# Designing a minibinder against a mite cytidine deaminase

The target is cytidine deaminase from Gamasina, a group of mites.

Target sequence: MATENELELLLKAAHEAKENSYSPYSKVKVGAAVLTQCGKILSGANVECASYGLGVCAERGLLTHAASRGFRSFKTIVVVSNLPEITPCGACRQFIVEFGTDIEVYTDCPVDGRGKPRKFGILELLPGAFTPRSLGTSGS

Starting 90-residue binder: GLERILREQYREFRRLVREIARSLGVDEREARRLKERAWRRYRRRMRREYRELRRRGPSKKEIKKFLEKVEAYYLYALVLVFRRLGFDVV

Predicted structure:
Amino acid sequence: MATENELELLLKAAHEAKENSYSPYSKVKVGAAVLTQCGKILSGANVECASYGLGVCAERGLLTHAASRGFRSFKTIVVVSNLPEITPCGACRQFIVEFGTDIEVYTDCPVDGRGKPRKFGILELLPGAFTPRSLGTSGS
Amino acid sequence: GLERILREQYREFRRLVREIARSLGVDEREARRLKERAWRRYRRRMRREYRELRRRGPSKKEIKKFLEKVEAYYLYALVLVFRRLGFDVV
């Protein structure tokens, strides 16, 4: 679990990353930050493409980057946006759960001034998730 | 006011949804249905909230803040449809 200080750092990193969003088509800016098990923070933002199916959400882009750098274990991911509310899309939920079923997910959308970060477990967002263990199991 | 903004937004919303649906090979009838449902929900909410604001006798600052909120909720309505079409932005 992230400490209160770690969560503050994650939120700061995610909000800073959000400002680097490449979203000329939707105008939706999303930033994400992830805390690795070893205590590092990595961040990223969404990137849209003129071929719309090639766009990459902040969460998936960030985790792809982190995994390509050798990180495999994560405590917490934070997702922030210029929307009034969000939760990760289904593809991103599935991508997060690939790396662990105990990962905490926070969302922060301060547009209304009412928002505090909302916390979810990844299994709350994707009940009965298909995981790496699922691939080794036949019919049980 | 709000109604002019909503008309401009709807033109863009319709265009984007059609363009994305065609690009991703989604049935245009289904895309239109998703768009209309999301648009009506969003429009109804903004009209309701604007009426409530106007009853309070809002300052110019309060109206400006409300109009910024309208833009954020417009983008949210877009996201709800985009996700159903396979255009993941969050």

The site is built largely from loops. Binder helix 1 meets target Y52, while helix 3 lies along target S26 to V28 and L83 to E85 and reaches V111. The end of helix 3 and the binder's tail approach target I86 to C89.

All structures and binding effects here are computed, not measured. Each mutant makes one substitution in the baseline, the best design so far.

## 1. A72->I

Binder A72, in helix 3, rests against target V111. In terms of binding the target, A72->I is predicted to make the binder inferior to the baseline. No reliable bound structure emerges, but the spot may be too tight for a branched side chain.

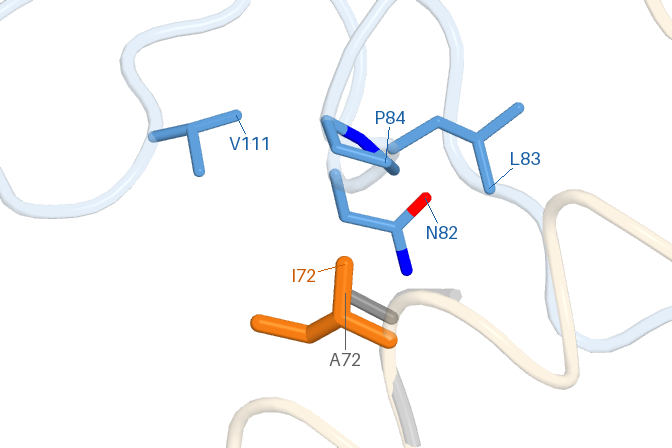
A72->I near target P84 and V111, with the old side chain gray, the new one orange and target residues blue. Only one of the repeated predictions is pictured each time, with dashes for its possible hydrogen bonds; only those that persist from model to model count as bonds in the text.

## 2. L75->F

Binder L75, in helix 3, leans on target K27. Variant L75->F gives a predicted loss in affinity. Its placement is uncertain; perhaps a rigid ring fits this loop less well than leucine.

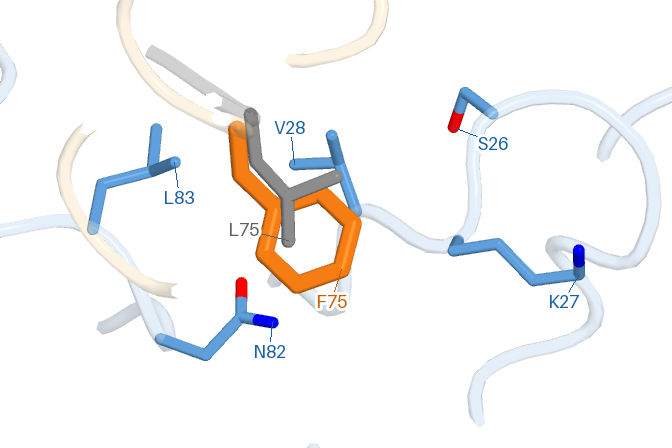
L75->F near target K27, V28 and L83.

## 3. R83->W

Binder R83, late in helix 3, hydrogen-bonds to the backbone of target T87 and lies against C89. The R83->W variant is predicted to bind far more weakly than the baseline. It has no trustworthy docked position. Tryptophan probably cannot reproduce the reach of arginine's slender chain and polar tip.

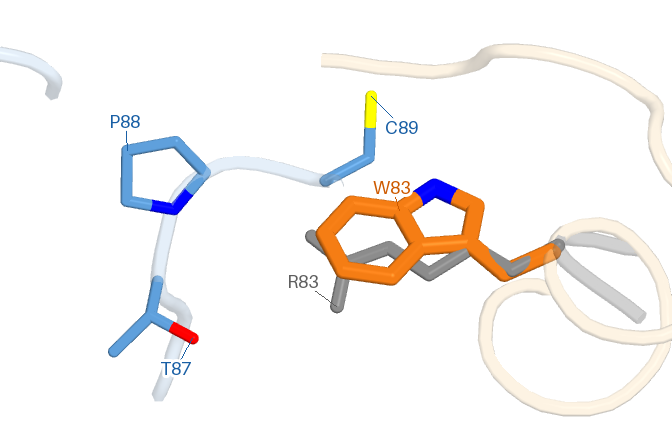
R83->W, laid onto the earlier design's pose, with target T87, P88 and C89.

## 4. L16->Y

Binder L16, in helix 1, only grazes target Y25. Should the binder carry L16->Y, its affinity is expected to fall. The tyrosine hydrogen-bonds to target K27 and the Y25 backbone, but binder E19 stops packing against target Y52. The new bonds may not repay that loss and the cost of displacing water.

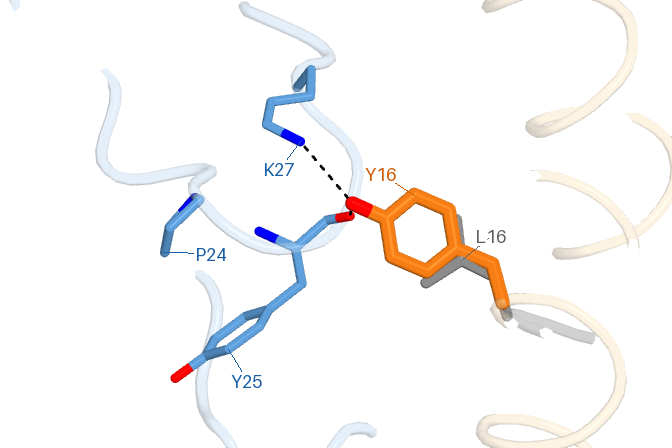
L16->Y with target P24, Y25 and K27.

## 5. L75->N

Here binder L75, which contacts target K27, becomes a polar residue of similar size. The model indicates impaired binding for L75->N. No dependable arrangement is found, though an amide plausibly suits lysine's hydrocarbon stem less well than leucine does.

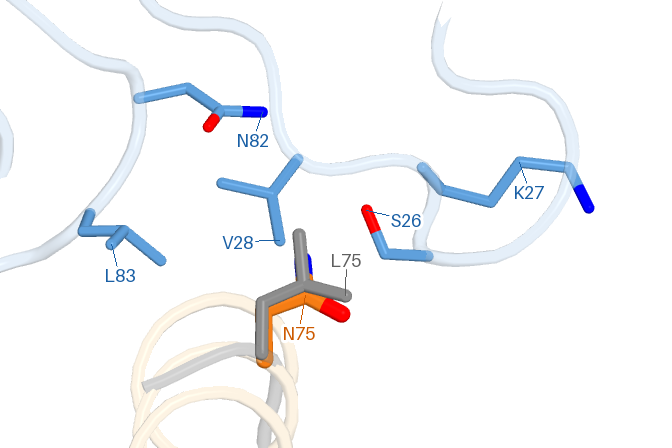
L75->N beside target K27, V28 and L83.

## 6. L75->A

This substitution trims the binder leucine that meets target K27 to a methyl group. L75->A is expected to leave the binder inferior to the baseline. Alanine merely brushes target V28 and L83. With larger, polar and smaller replacements all faring worse, the position seems to need a medium-sized aliphatic side chain.

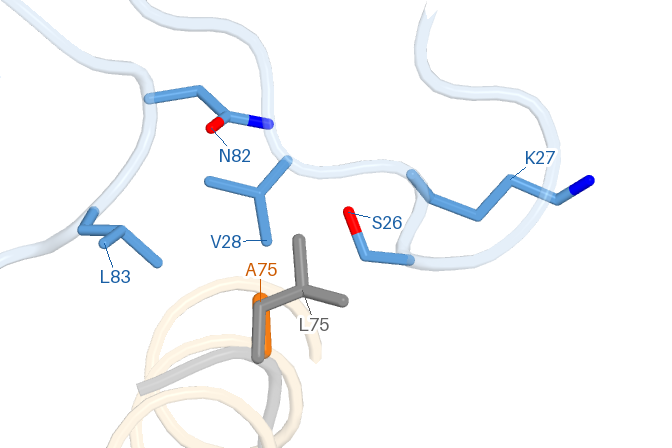
L75->A facing target K27, V28 and L83.

## 7. V89->T

Binder V89, in the tail, sits against target V28. Variant V89->T shows essentially no predicted change in affinity, so the baseline stays.

Threonine instead meets target E48, G55 and V56. Binder L75 and V90 pick up target V28, and binder D88 gains a backbone hydrogen bond with target R60. Meanwhile D88 leaves target C89, and V90 leaves target V30 and I86. The tail appears to exchange one set of contacts for a comparable one.

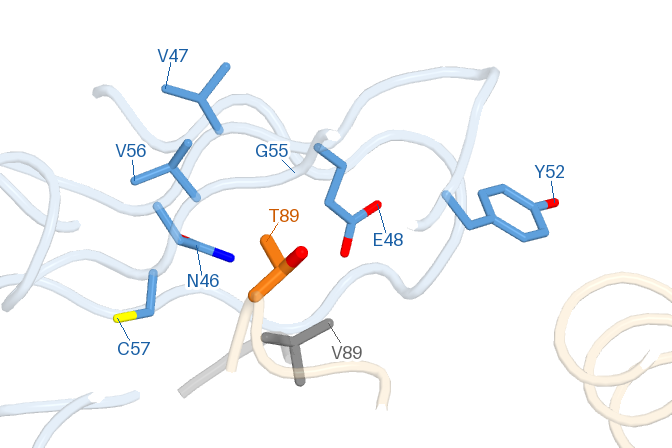
V89->T with target E48, G55 and V56.

## 8. F82->Q

Binder F82, in helix 3, touches target S26. The F82->Q variant is predicted to bind more weakly than the baseline. Its position on the target is unresolved. The ring may supply nonpolar packing, against the target or within the binder, that glutamine cannot.

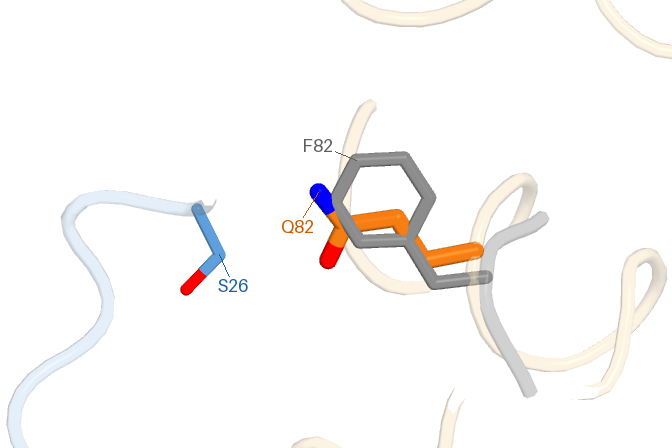
F82->Q beside target S26.

## 9. I20->R

Binder I20, in helix 1, presses against target Y52. With I20->R, affinity is expected to drop. Arginine finds no lasting contact, binder E19 and S23 lose their packing on target Y52, and binder V79 loses target V28. A long, charged side chain probably unsettles the cluster around the tyrosine.

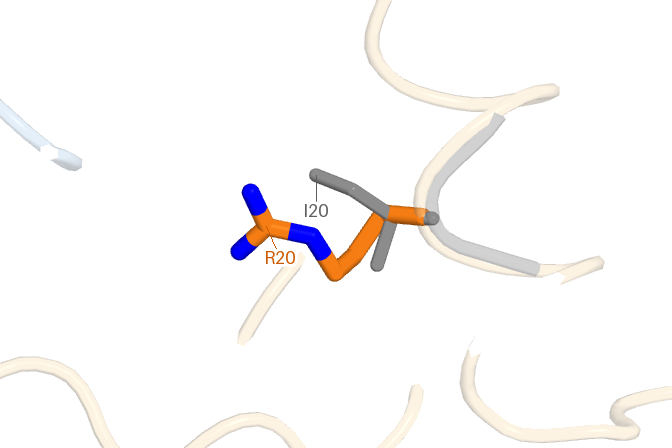
I20->R, with the old binder laid onto the new pose and no target residue close enough to draw.

## 10. F87->M

Binder F87, in the loop after helix 3, contacts target E48 and Y52. The model points to improved binding for F87->M, which becomes the baseline.

Methionine keeps only target Y52. Binder L75 gains target V28, while binder L24 slips back from Y52. A flexible nonpolar chain may fit beside the tyrosine more easily than a ring, letting helix 3 settle.

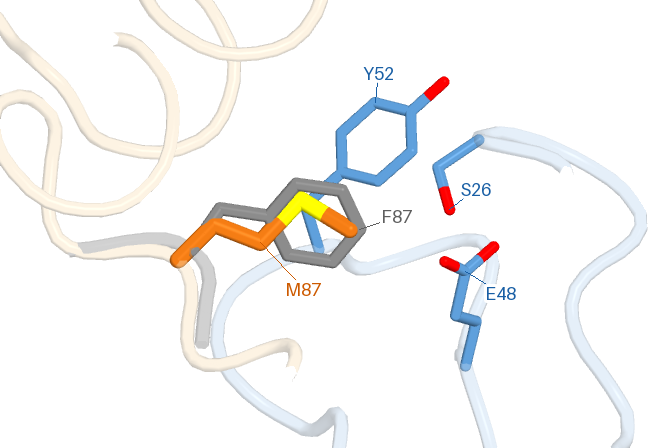
F87->M with target S26, E48 and Y52.

## 11. L24->F

Binder L24, in helix 1, now only skims target Y52 and G53. In computed binding, L24->F puts the binder on par with the baseline, and leucine stays. The ring does lie against both target residues, so added contact here need not bring a benefit.

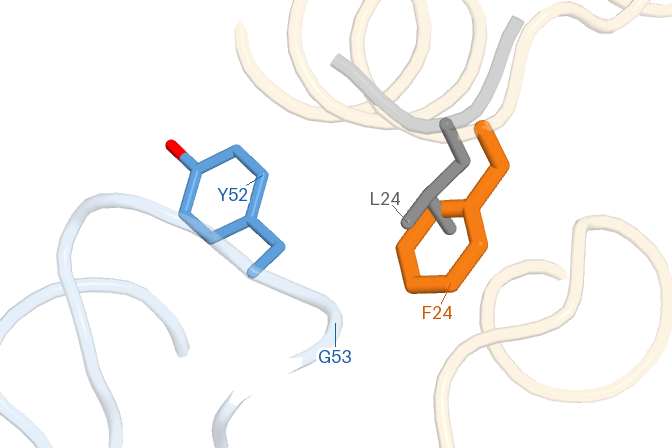
L24->F with target Y52 and G53.

## 12. R83->A

Binder R83 holds the backbone of target T87 and touches C89. Variant R83->A brings a computed loss in affinity. Alanine makes no persistent contact. Since both alanine and tryptophan do worse, arginine's combination of length and hydrogen bonding is probably what matters.

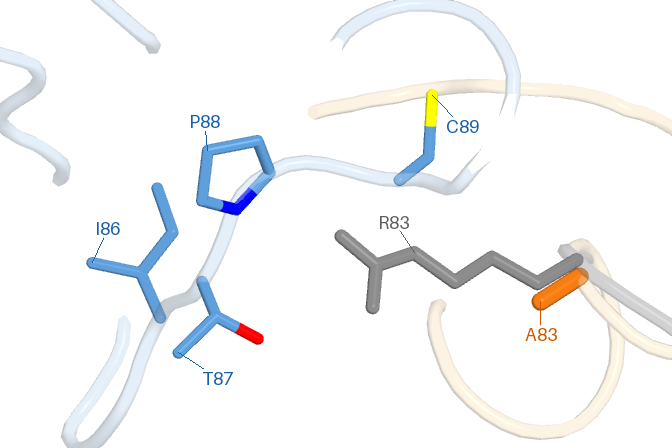
R83->A facing target I86 through C89.

## 13. Y73->R

Binder Y73, in helix 3, lies against target P84. The Y73->R variant is expected to show weaker binding than the baseline. Arginine keeps P84 and forms salt bridges with target E85 and D112, while binder D88 loses target C89. Salt bridges that compete with water often contribute little, and these may not replace an aromatic ring's fit against proline.

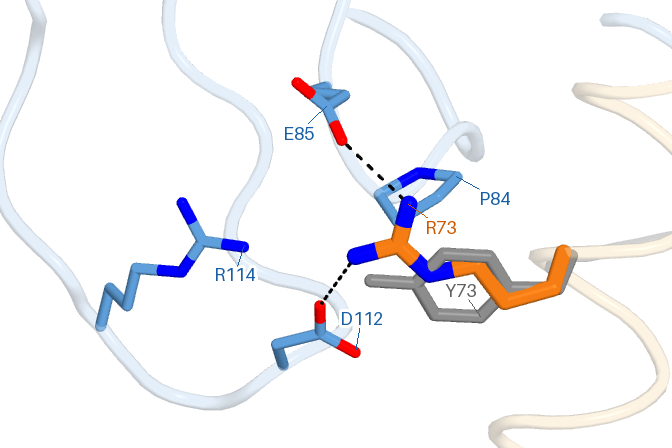
Y73->R with target P84, E85, D112 and R114.

## 14. M87->K

Binder M87 rests on target Y52. Should the binder carry M87->K, its predicted affinity falls. Lysine holds no stable contact. Binder L78 gains target S26, but binder V90 loses target V30, I86 and its backbone hydrogen bond with C89. Lysine is flexible like methionine, so its charge is the likelier reason the tail is disturbed.

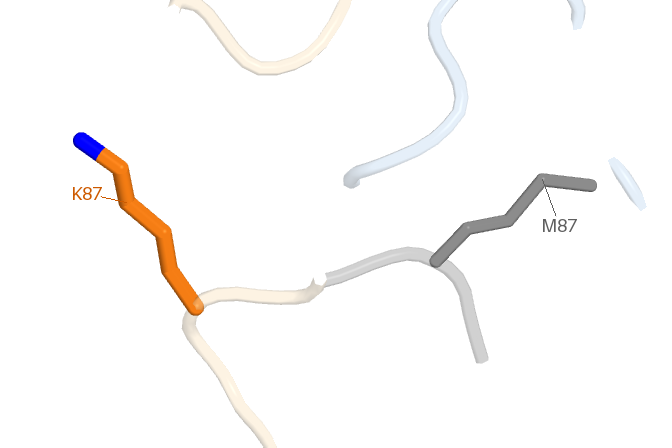
M87->K, with the old binder laid onto the new pose and no target residue within drawing range.

## 15. I20->V

Binder I20, against target Y52, is shortened by one carbon. Modelled binding improves with I20->V, which joins M87 in the baseline.

Valine still meets Y52, while binder F82 loses target S26 and binder V90 loses its backbone bond to target C89. These contacts do not explain the gain. Given the arginine result, a compact nonpolar residue may simply fit best.

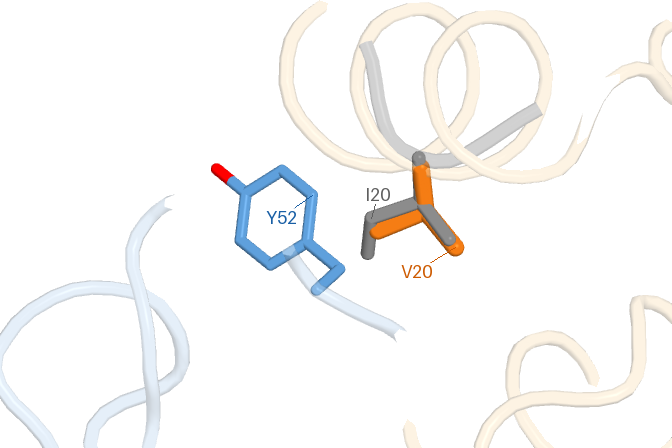
I20->V beside target Y52.

## 16. L6->F

Binder L6, early in helix 1, has no regular contact with the target. L6->F leaves predicted binding level with the baseline and is not kept. Phenylalanine also stays off the target, which likely explains the result, although binder L78 gains target S26 and binder V90 regains its backbone bond to target C89.

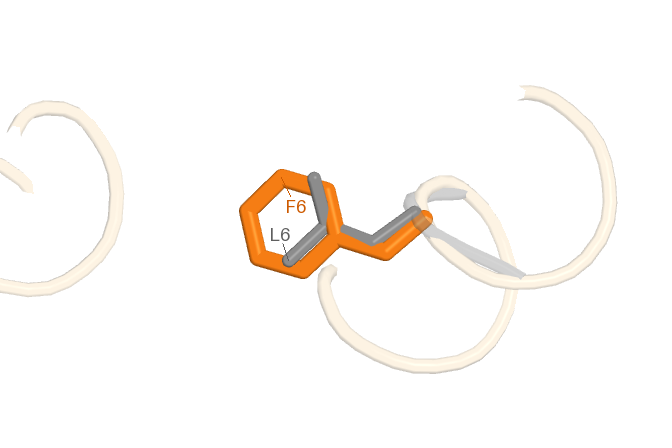
L6->F, with no target residue near enough to draw.

## 17. S23->Q

Binder S23, in helix 1, now touches target Y52 and hydrogen-bonds to its backbone. Variant S23->Q yields a predicted gain in affinity and becomes the baseline.

Glutamine hydrogen-bonds to the backbone of both target A50 and Y52 and lies against S51 and Y52. Its longer reach and amide tip probably let it grip more of this segment. Binder L16 gains target Y25, binder L78 gains target S26, and binder V90 recovers its bond to target C89, though binder E19 loses its hydrogen bond to Y52.

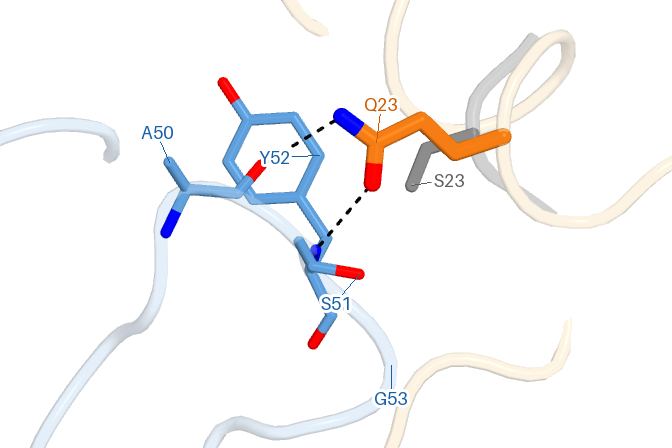
S23->Q with target A50 through G53.

## 18. R56->K

Binder R56, in helix 2, makes no sustained contact with the target. The R56->K variant is expected to bind about as well as the baseline, and arginine stays. Lysine preserves the charge and likewise stays clear of the target. Binder L16 loses target Y25 and binder Q23 loses target S51, with little apparent cost.

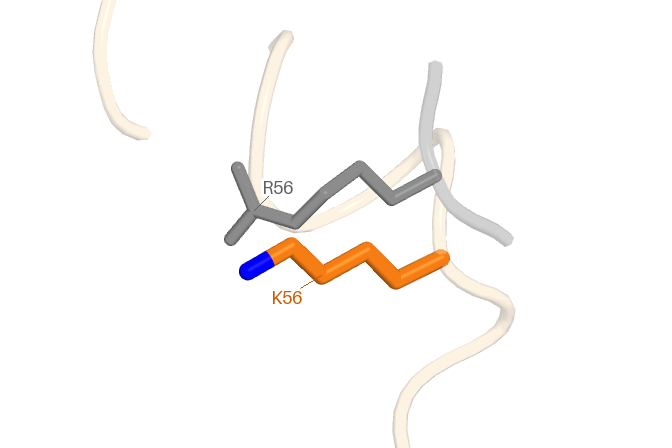
R56->K, with no target residue close enough to show.

## The best design

The best design carries F87->M + I20->V + S23->Q, all at positions that contact target Y52. It is predicted to bind far better than the starting design, and its interface is modelled with confidence.

Final sequence: GLERILREQYREFRRLVREVARQLGVDEREARRLKERAWRRYRRRMRREYRELRRRGPSKKEIKKFLEKVEAYYLYALVLVFRRLGMDVV

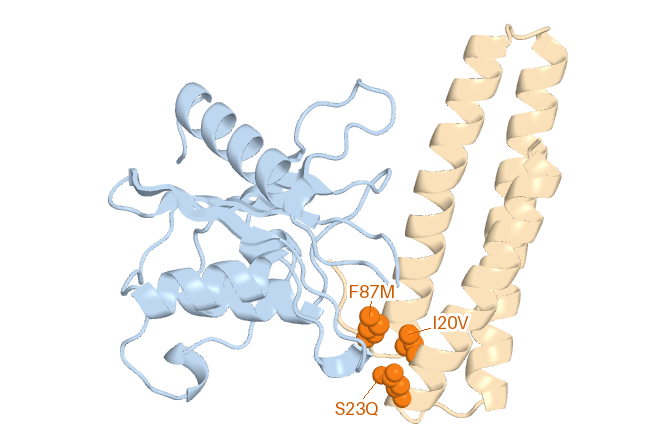
The final complex, with the target pale blue, the binder pale orange and side chains that differ from the start as orange spheres.

## What this target wants

Around target Y52, the predictions favor a compact nonpolar residue at binder position 20, a flexible nonpolar one at 87, and glutamine at 23 to bond with the target backbone. Positive charge at 20 or 87 is disfavored, as is tyrosine at 16.

Along binder helix 3, they favor keeping a small residue at 72 against target V111, an aromatic at 73 against target P84, and leucine at 75 against target K27 and V28. Arginine at 83, bonding to the target T87 backbone, appears especially important. Phenylalanine is preferred to glutamine at 82, although its contact with target S26 does not persist.

Binder Y76 and V79 also cover the target loops, binder D88 forms a salt bridge with target R60, and binder V90 bonds to the target C89 backbone, but none of these was varied. Overall, the predictions favor well-fitted nonpolar side chains and bonds to the target backbone, and they argue against extra bulk at 72, 75 or 83, or giving up the ring at 73 for salt bridges.